The target is a putative endonuclease from Nocardia.

Target sequence: MGRRQWIPCTYIMADRPQGMLYVGATRNLVGRIWQHKNNVVPSYTRRHGIHTLVWYEAHATLENALLRERRLKGYSRPRKIALIEASNPDWDDLYRSLL

Starting minibinder: MIDYKEIIEKAKKEYGDRMSLDIIIRIAEEYIEAIGLDGMSQEDAVDYIVESVDERLQIMEEEAEEQ

Structure prediction before any mutation:
């Protein structure tokens, strides 16, 4: 299995289907999700146990990933849920597919 | 509604040792402006934005190390 380069991503974490959500951006999705799952990231996601990667989107540049992140952070909750369910209707944890 | 001073103060407390206070404040204010916080408790809104600051600081630190 080949080694993946770091790719800028926008992502959404959840604690459960239609549960609490966190929108983020990173240059290293695997590493950042690992941090979330191991409670290394302080504050909101750690306090609420938000550990499941339910949506992500790769971008050609970090600037584009950050722009997308800011837009998604401003979405209403129903709009975020609709986005997730369009590609991941069962709210599966996508983390293993990245490994 | 949301007390934005609390957001700034918590971000300063959590990250003041990693970055200058000016940078922390600029990032926090950017996310305060961008994020729809309606319907969140004060505590959740504070923590959500503080975590957004953490994420942005990590990216900035990674970029600095590569230069």
């Amino acid at each position: 299995m080949g080694r993946r380069q770091w790719i800028p991503c926008t992502y959404i974490m959840a604690d459960r289907p239609q549960g609490m959500l966190y929108v983020g951006a990173t240059r290293n999705l695997v590493g950042r999700i690992w941090q979330h799952k191991n409670n290394v990231v302080p504050s909101y996601t750690r306090r609420h146990g938000i550990h499941t990667l339910v949506w992500y989107e790769a971008h050609a540049t970090l600037e584009n990933a950050l722009l997308r992140e800011r837009r998604l952070k401003g979405y209403s909750r129903p709009r975020k849920i609709a986005l997730i369910e369009a590609s991941n209707p069962d709210w599966d944890d996508l983390y293993r597919s990245l490994l | 509604m949301i007390d934005y001073k609390e957001i700034i103060e918590k971000a300063k407390k959590e990250y003041g040792d990693r970055m200058s206070l000016d940078i922390i404040i600029r990032i926090a204010e950017e996310y305060i402006e961008a994020i729809g916080l309606d319907g969140m408790s004060q505590e959740d809104a504070v923590d959500y934005i503080v975590e957004s600051v953490d994420e942005r600081l990590q990216i900035m630190e990674e970029e600095a190390e590569e230069q």

All structures and binding effects here are computed, not measured, and may be mistaken.

Is E51I+E55L deleterious to binding? In the binder's third helix, Glu51 hydrogen-bonds to the target's backbone at Tyr44 and Thr45, and Glu55 to target Tyr22 and the Ala25 backbone.

Yes, it is predicted to be severely deleterious, and the starting sequence remains the working design. No reliable bound arrangement emerges. Hydrocarbon side chains cannot supply those hydrogen bonds, a plausible cost, though neither edit is tested alone.

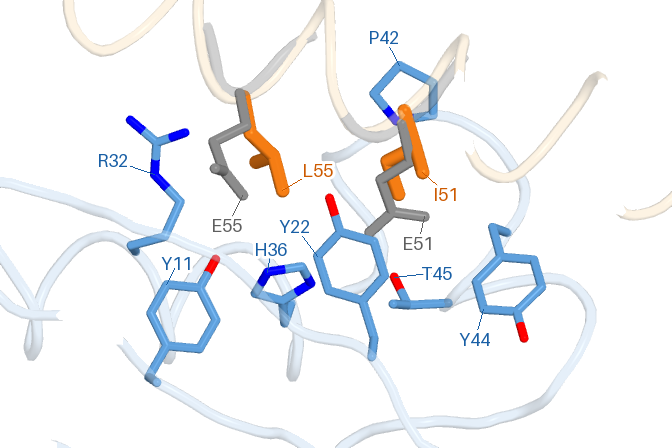
E51I+E55L near target Tyr22, Tyr44 and Thr45, with old side chains gray, new ones orange and target residues blue. Dashes in these pictures mark polar contacts in a single prediction; the text follows the consensus of the predictions, so the two can differ.

Does E51H+Q58S compromise binding relative to the working design? Binder Glu51 rests against target Tyr22, Val41 and Thr45, while Gln58, farther along the helix, hydrogen-bonds to target Arg32.

Yes, modelled binding suffers. His51 fills the same site and bonds to target Arg32 and Ser43, but loses the bonds to Tyr44 and Thr45. Ser58 finds no lasting partner. Either loss could be responsible.

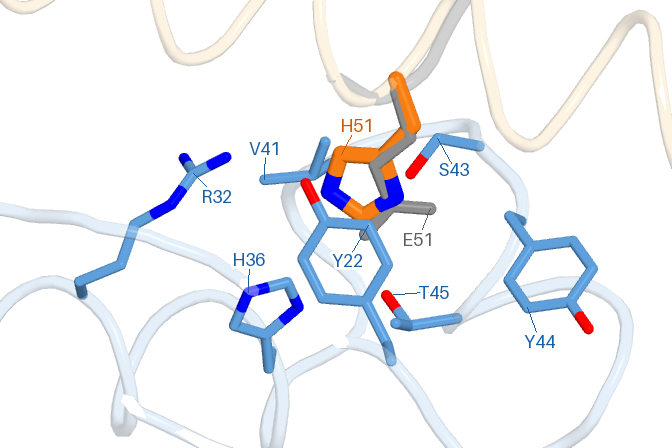
E51H among target Tyr22, Arg32, Ser43, Tyr44 and Thr45.

Should we worry that G36Y+D44N+Y48L might wreck binding? The binder's loop residue Gly36 grazes target Lys73 and Gly74. Its Asp44 pairs with target Arg47 and His48, and its Tyr48 lies against target Tyr22, Tyr44 and Lys73 while bonding to the Val23 backbone.

Yes, binding is predicted to worsen greatly. Tyr36 makes no stable contact, Asn44 keeps only its packing against target Tyr44, and Leu48 touches only the tyrosines. Removing the charge at 44 and the hydroxyl at 48 probably strips away useful polar anchors.

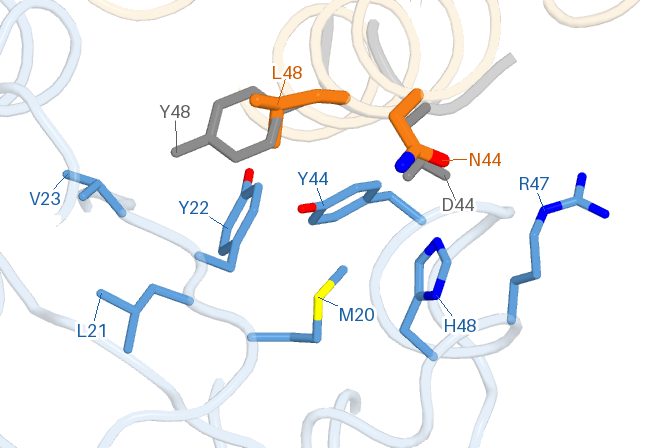
Y48L and D44N beside target Tyr22, Val23, Tyr44, Arg47 and His48.

Does M40Y+E43Y+E51Y make a better, worse or equivalent binder? Met40, in the binder's loop, leans on target Tyr44, Glu43 forms a salt bridge with target Arg47, and Glu51 holds the target's Tyr44–Thr45 backbone.

A much worse one is predicted, with no dependable placement on the target. A tyrosine ring may fit poorly where the carboxylate at 51 sat, but the other edits could share the blame.

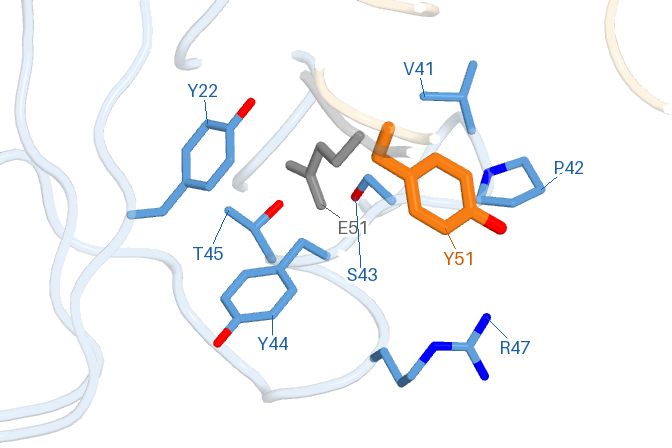
E51Y with target Tyr22 and the Val41–Thr45 stretch.

Is E51D+D54N harmful, given that it shortens the binder's backbone-gripping Glu51 and neutralizes Asp54, which is salt-bridged to target Arg32?

No, it is computed to be about neutral and is not carried forward. Asp51 still bonds to the backbone of target Tyr44 and Thr45, while Asn54 loses the salt bridge and only brushes target Pro42. The shorter acid seems able to do the longer one's job.

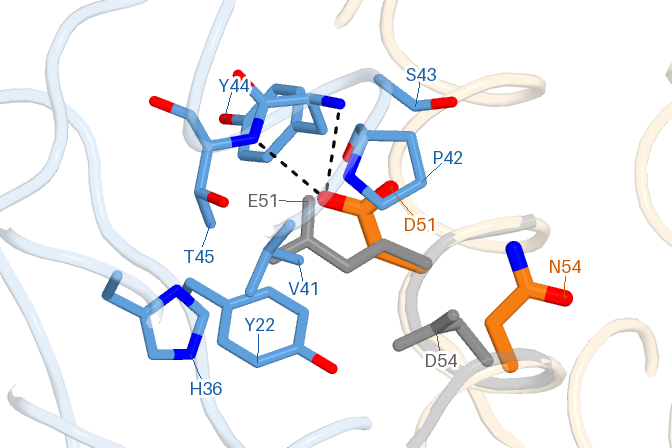
E51D+D54N near target Tyr22, Pro42, Tyr44 and Thr45.

Does E43D+D47L+I59P weaken the working design? Binder Glu43 and Asp47 both pair with the charge of target Arg47, and binder Ile59 nestles against target Arg27 and Leu62.

Yes, predicted binding falls sharply, and no trustworthy complex remains to inspect. Proline probably disrupts the third helix, which carries most of the interface, and Leu47 cannot form a salt bridge.

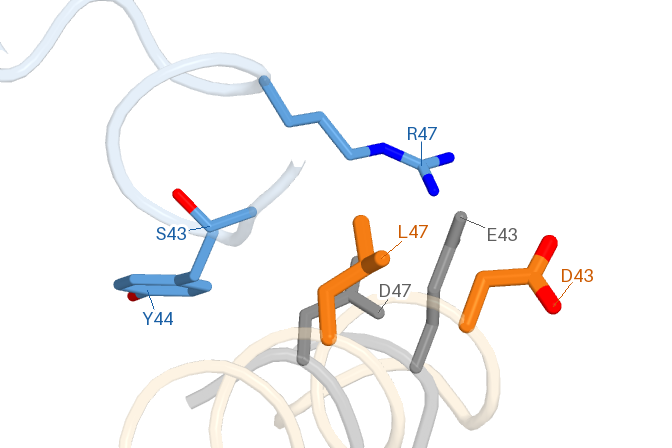
D47L and E43D beside target Ser43, Tyr44 and Arg47.

Is D44I+E55Y cause for concern? Binder Asp44 engages target Tyr44, Arg47 and His48, and binder Glu55 lies across the target's strand at Gly24 and Ala25.

Yes, binding is expected to be far weaker, and the variant cannot be positioned with confidence. Isoleucine cannot reproduce the polar bonds of Asp44, and tyrosine may be too bulky beside the strand.

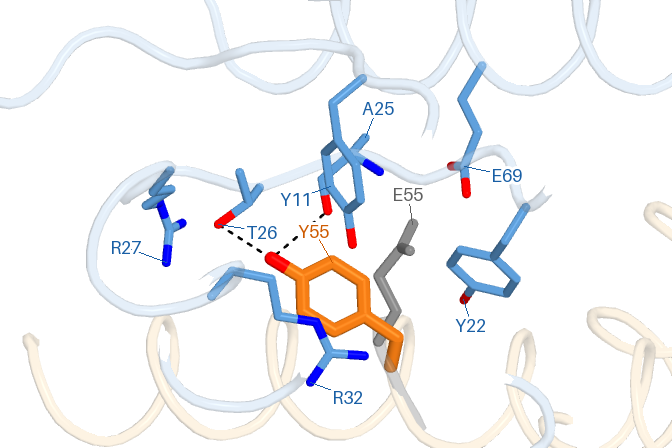
E55Y with target Tyr11, Tyr22, Ala25, Arg32 and Glu69.

How does I35W+E51L+Q58E rate: better, worse or equivalent? Ile35 in the binder's loop touches target Lys73, Glu51 bonds to target Tyr44 and Thr45, and Gln58 to target Arg32.

Worse, by prediction. Trp35 adds a hydrogen bond to the Lys73 backbone and Glu58 a salt bridge to Arg32, but Leu51 merely packs against target Tyr22, His36, Ser43 and Thr45. Losing the backbone bonds at 51 may outweigh those gains.

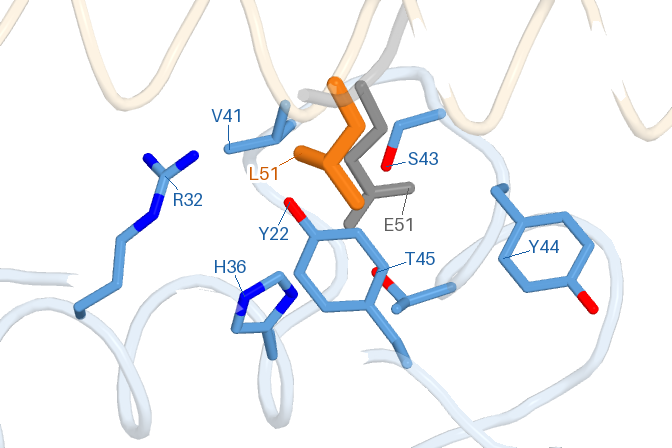
E51L among target Tyr22, His36, Ser43 and Thr45.

Is E43R+E55D deleterious? Binder Glu43 is salt-bridged to target Arg47, and binder Glu55 reaches target Tyr22, Gly24 and Ala25, close to the like charge of Glu69.

No, modelled binding is about unchanged, and the working design stays. Arg43 still lies against Arg47 despite their shared charge. Asp55 lets go of Gly24 and Ala25 but keeps its bond to Tyr22 and gains a salt bridge to target Arg32, so gains and losses may cancel.

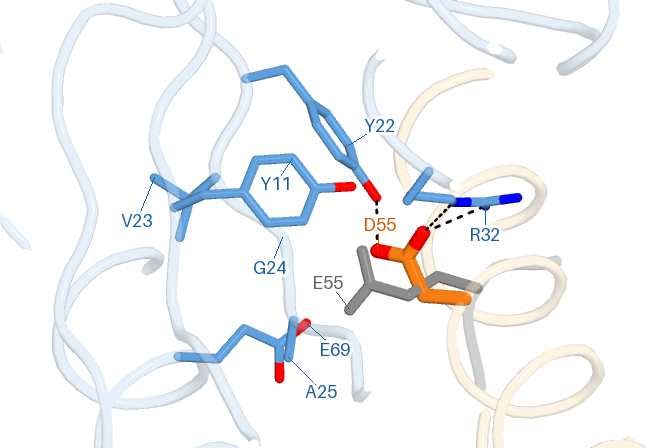
E55D near target Tyr22, Ala25, Arg32 and Glu69.

Does E62H+E66D compromise binding? Near the binder's C-terminus, Glu62 skims target Arg27 and Glu66 forms a salt bridge with it.

Yes, the prediction is weaker binding. His62 packs against Arg27 and Asp66 retains the bridge, so the contacts offer no clear explanation. Less negative charge around the arginine is one possibility.

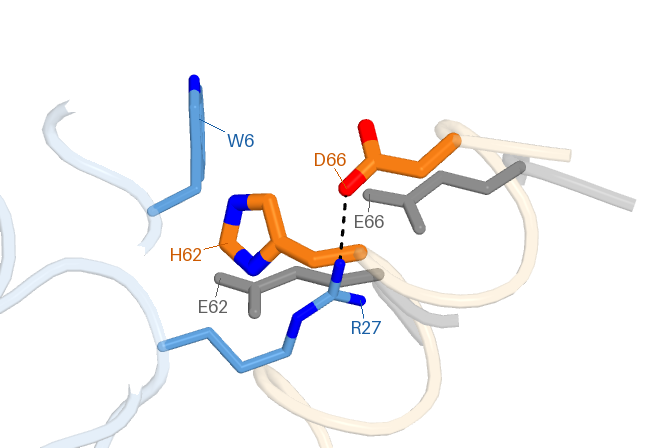
E62H+E66D beside target Trp6 and Arg27.

Might E55D+I59L spoil binding? Binder Glu55 bonds to target Tyr22 and Ala25, and binder Ile59 sits against target Arg27 and Leu62.

Yes, binding is predicted to worsen. Asp55 again trades Gly24 and Ala25 for target Arg32, while Leu59 keeps its neighbours and adds target Thr26. Since Asp55 appeared in a neutral variant, suspicion falls on leucine's different shape, though the contacts reveal no defect.

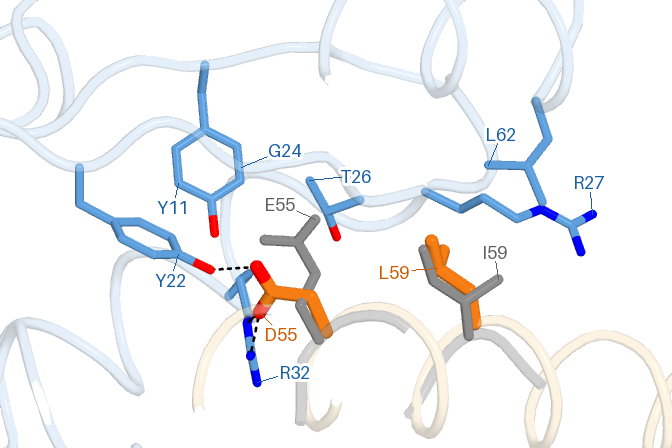
E55D+I59L with target Tyr22, Thr26, Arg27, Arg32 and Leu62.

Is E43R+E51D better, worse or equivalent? It reverses the charge of binder Glu43, partner of target Arg47, and shortens binder Glu51 at the target's Tyr44–Thr45 backbone.

It is a better binder by prediction and becomes the working design. Arg43 rests on Arg47 without a salt bridge. Asp51 bonds to the backbone of target Ser43 as well as Tyr44 and Thr45, and binder Val50 and Ser52 gain contacts with target Ser43 and Tyr22, respectively. A short carboxylate suits the exposed amides where a helix begins and may draw the chains together. Each edit was earlier part of a neutral pair, however, so neither earns sole credit.

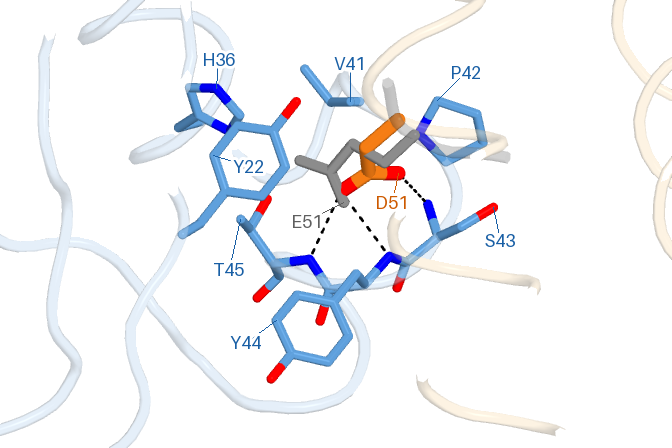
E51D against target Tyr22, Ser43, Tyr44 and Thr45.

Is D44L+E63A detrimental to this new working design? Binder Asp44 bonds to target Arg47 and His48, whereas binder Glu63 now hardly reaches target Arg27 and Leu62.

Yes, predicted binding drops steeply, leaving no credible bound structure. Because Glu63 makes so little contact, losing the acid at 44 is the likelier cause, in keeping with the Asn44 and Ile44 variants.

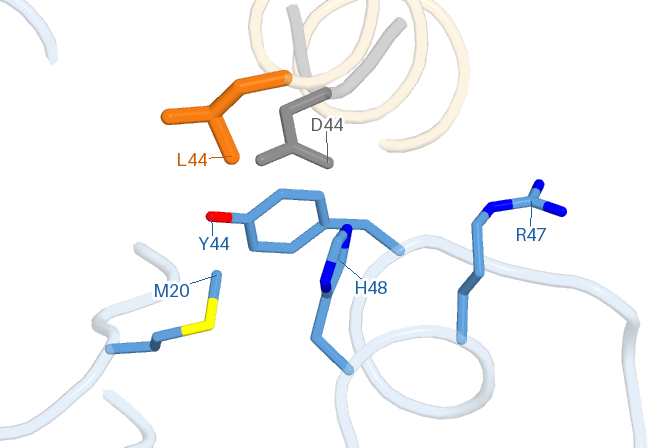
D44L near target Met20, Tyr44, Arg47 and His48.

Does I35T+G36N undermine binding? In the binder's loop, Ile35 now only grazes target Lys73 and Gly74, and Gly36 shares a backbone hydrogen bond with Lys73.

No, it is a large predicted improvement, and both edits join the working design. Thr35 settles against Lys73. Asn36 preserves the backbone bond, packs against Gly74 and adds a hydrogen bond to the backbone of target Tyr75. Modest polar side chains appear to suit this exposed stretch of main chain, although their separate contributions are unknown.

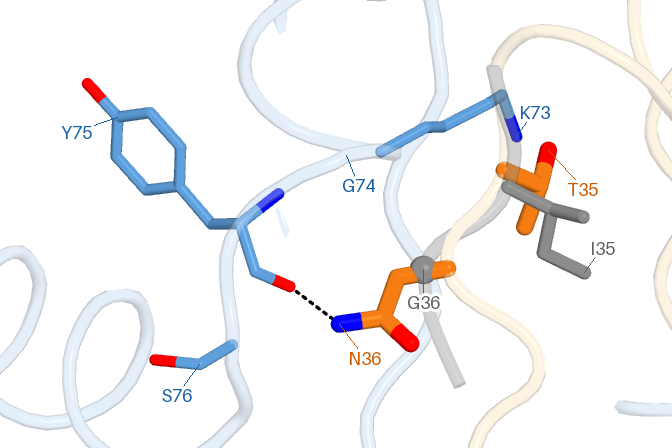
G36N and I35T alongside target Lys73, Gly74, Tyr75 and Ser76.

Should V50S+E55R+E63Y worry us? Binder Val50 touches target Ser43, Glu55 now bonds to target Tyr11, Tyr22 and Ala25, and Glu63 makes only glancing contact with target Arg27 and Leu62.

Yes, computed binding is much poorer. Ser50 loses its contact, and Tyr63 scarcely meets the target's own Glu63. Arg55 exchanges the old bonds for one to target Thr26 and presses against the positively charged target Arg32. Repulsion and crowding there, together with lost packing at 50, could explain the decline.

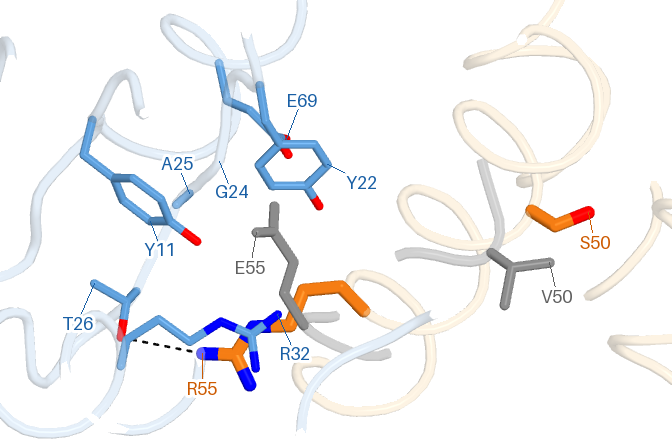
E55R and V50S, with target Tyr11, Tyr22, Thr26, Arg32 and Glu69.

Does E14T+Y31D+E55G give a better, worse or equivalent binder? Glu14 in the binder's first helix brushes target Pro42. Tyr31 in its second bonds to target Glu69 and leans on Lys73, while Glu55 bonds to target Tyr11, Tyr22 and Ala25, close to Glu69.

A better binder is predicted, and all three edits are kept. Thr14 and Asp31 have no persistent target contact, and Gly55 only just reaches target Arg32. Binder Ile59 regains packing against target Arg27, but the contacts do not really explain the gain. Removing Glu55 may relieve repulsion from Glu69 and the cost of burying a charge, though no variant isolates that edit.

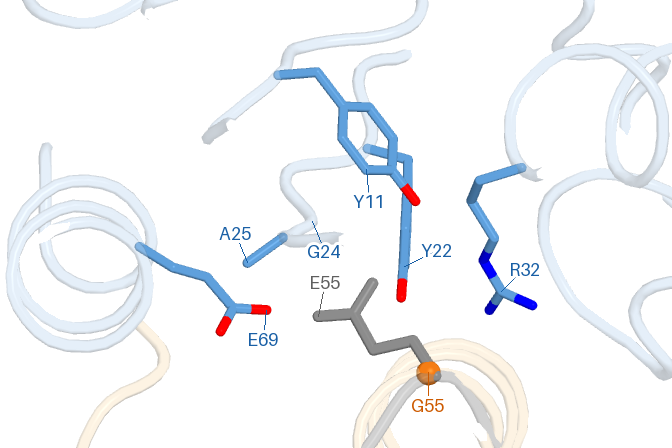
E55G near target Tyr11, Tyr22, Ala25, Arg32 and Glu69.

The best design overall carries E14T+Y31D+I35T+G36N+E43R+E51D+E55G. Its interface is modelled with confidence, and it is predicted to bind far better than the start.

Final sequence: MIDYKEIIEKAKKTYGDRMSLDIIIRIAEEDIEATNLDGMSQRDAVDYIVDSVDGRLQIMEEEAEEQ

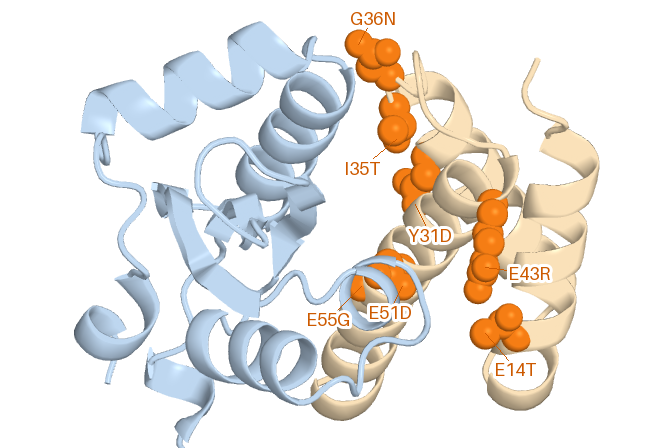
The whole final complex, with the target pale blue, the binder pale orange and side chains that differ from the start as orange spheres.

The predictions favor a binder whose intact third helix presents acids to the target's exposed backbone and arginines. Binder position 51 does best with a carboxylate, aspartate in the best design, facing the backbone of target Ser43 to Thr45. Binder Asp44 and Asp47 pair with target Arg47, Asp54 with target Arg32, and Glu62 and Glu66 with target Arg27. Binder Tyr48 supplies aromatic packing and a bond to the target's Val23 backbone, while Val50 and Ile59 add compact hydrophobic contacts. In the binder's loop, the polar pair Thr35 and Asn36 is favored against target Lys73 to Tyr75.

Not every contact is needed: the binder can do without Tyr31, accepts arginine at 43, and takes either an acid or glycine at 55. The predictions disfavor variants with hydrophobic or aromatic residues at 51, no acid at 44, leucine, tyrosine or arginine at 55, or proline within the third helix. Every variant combines edits, so these preferences for single positions remain inferences.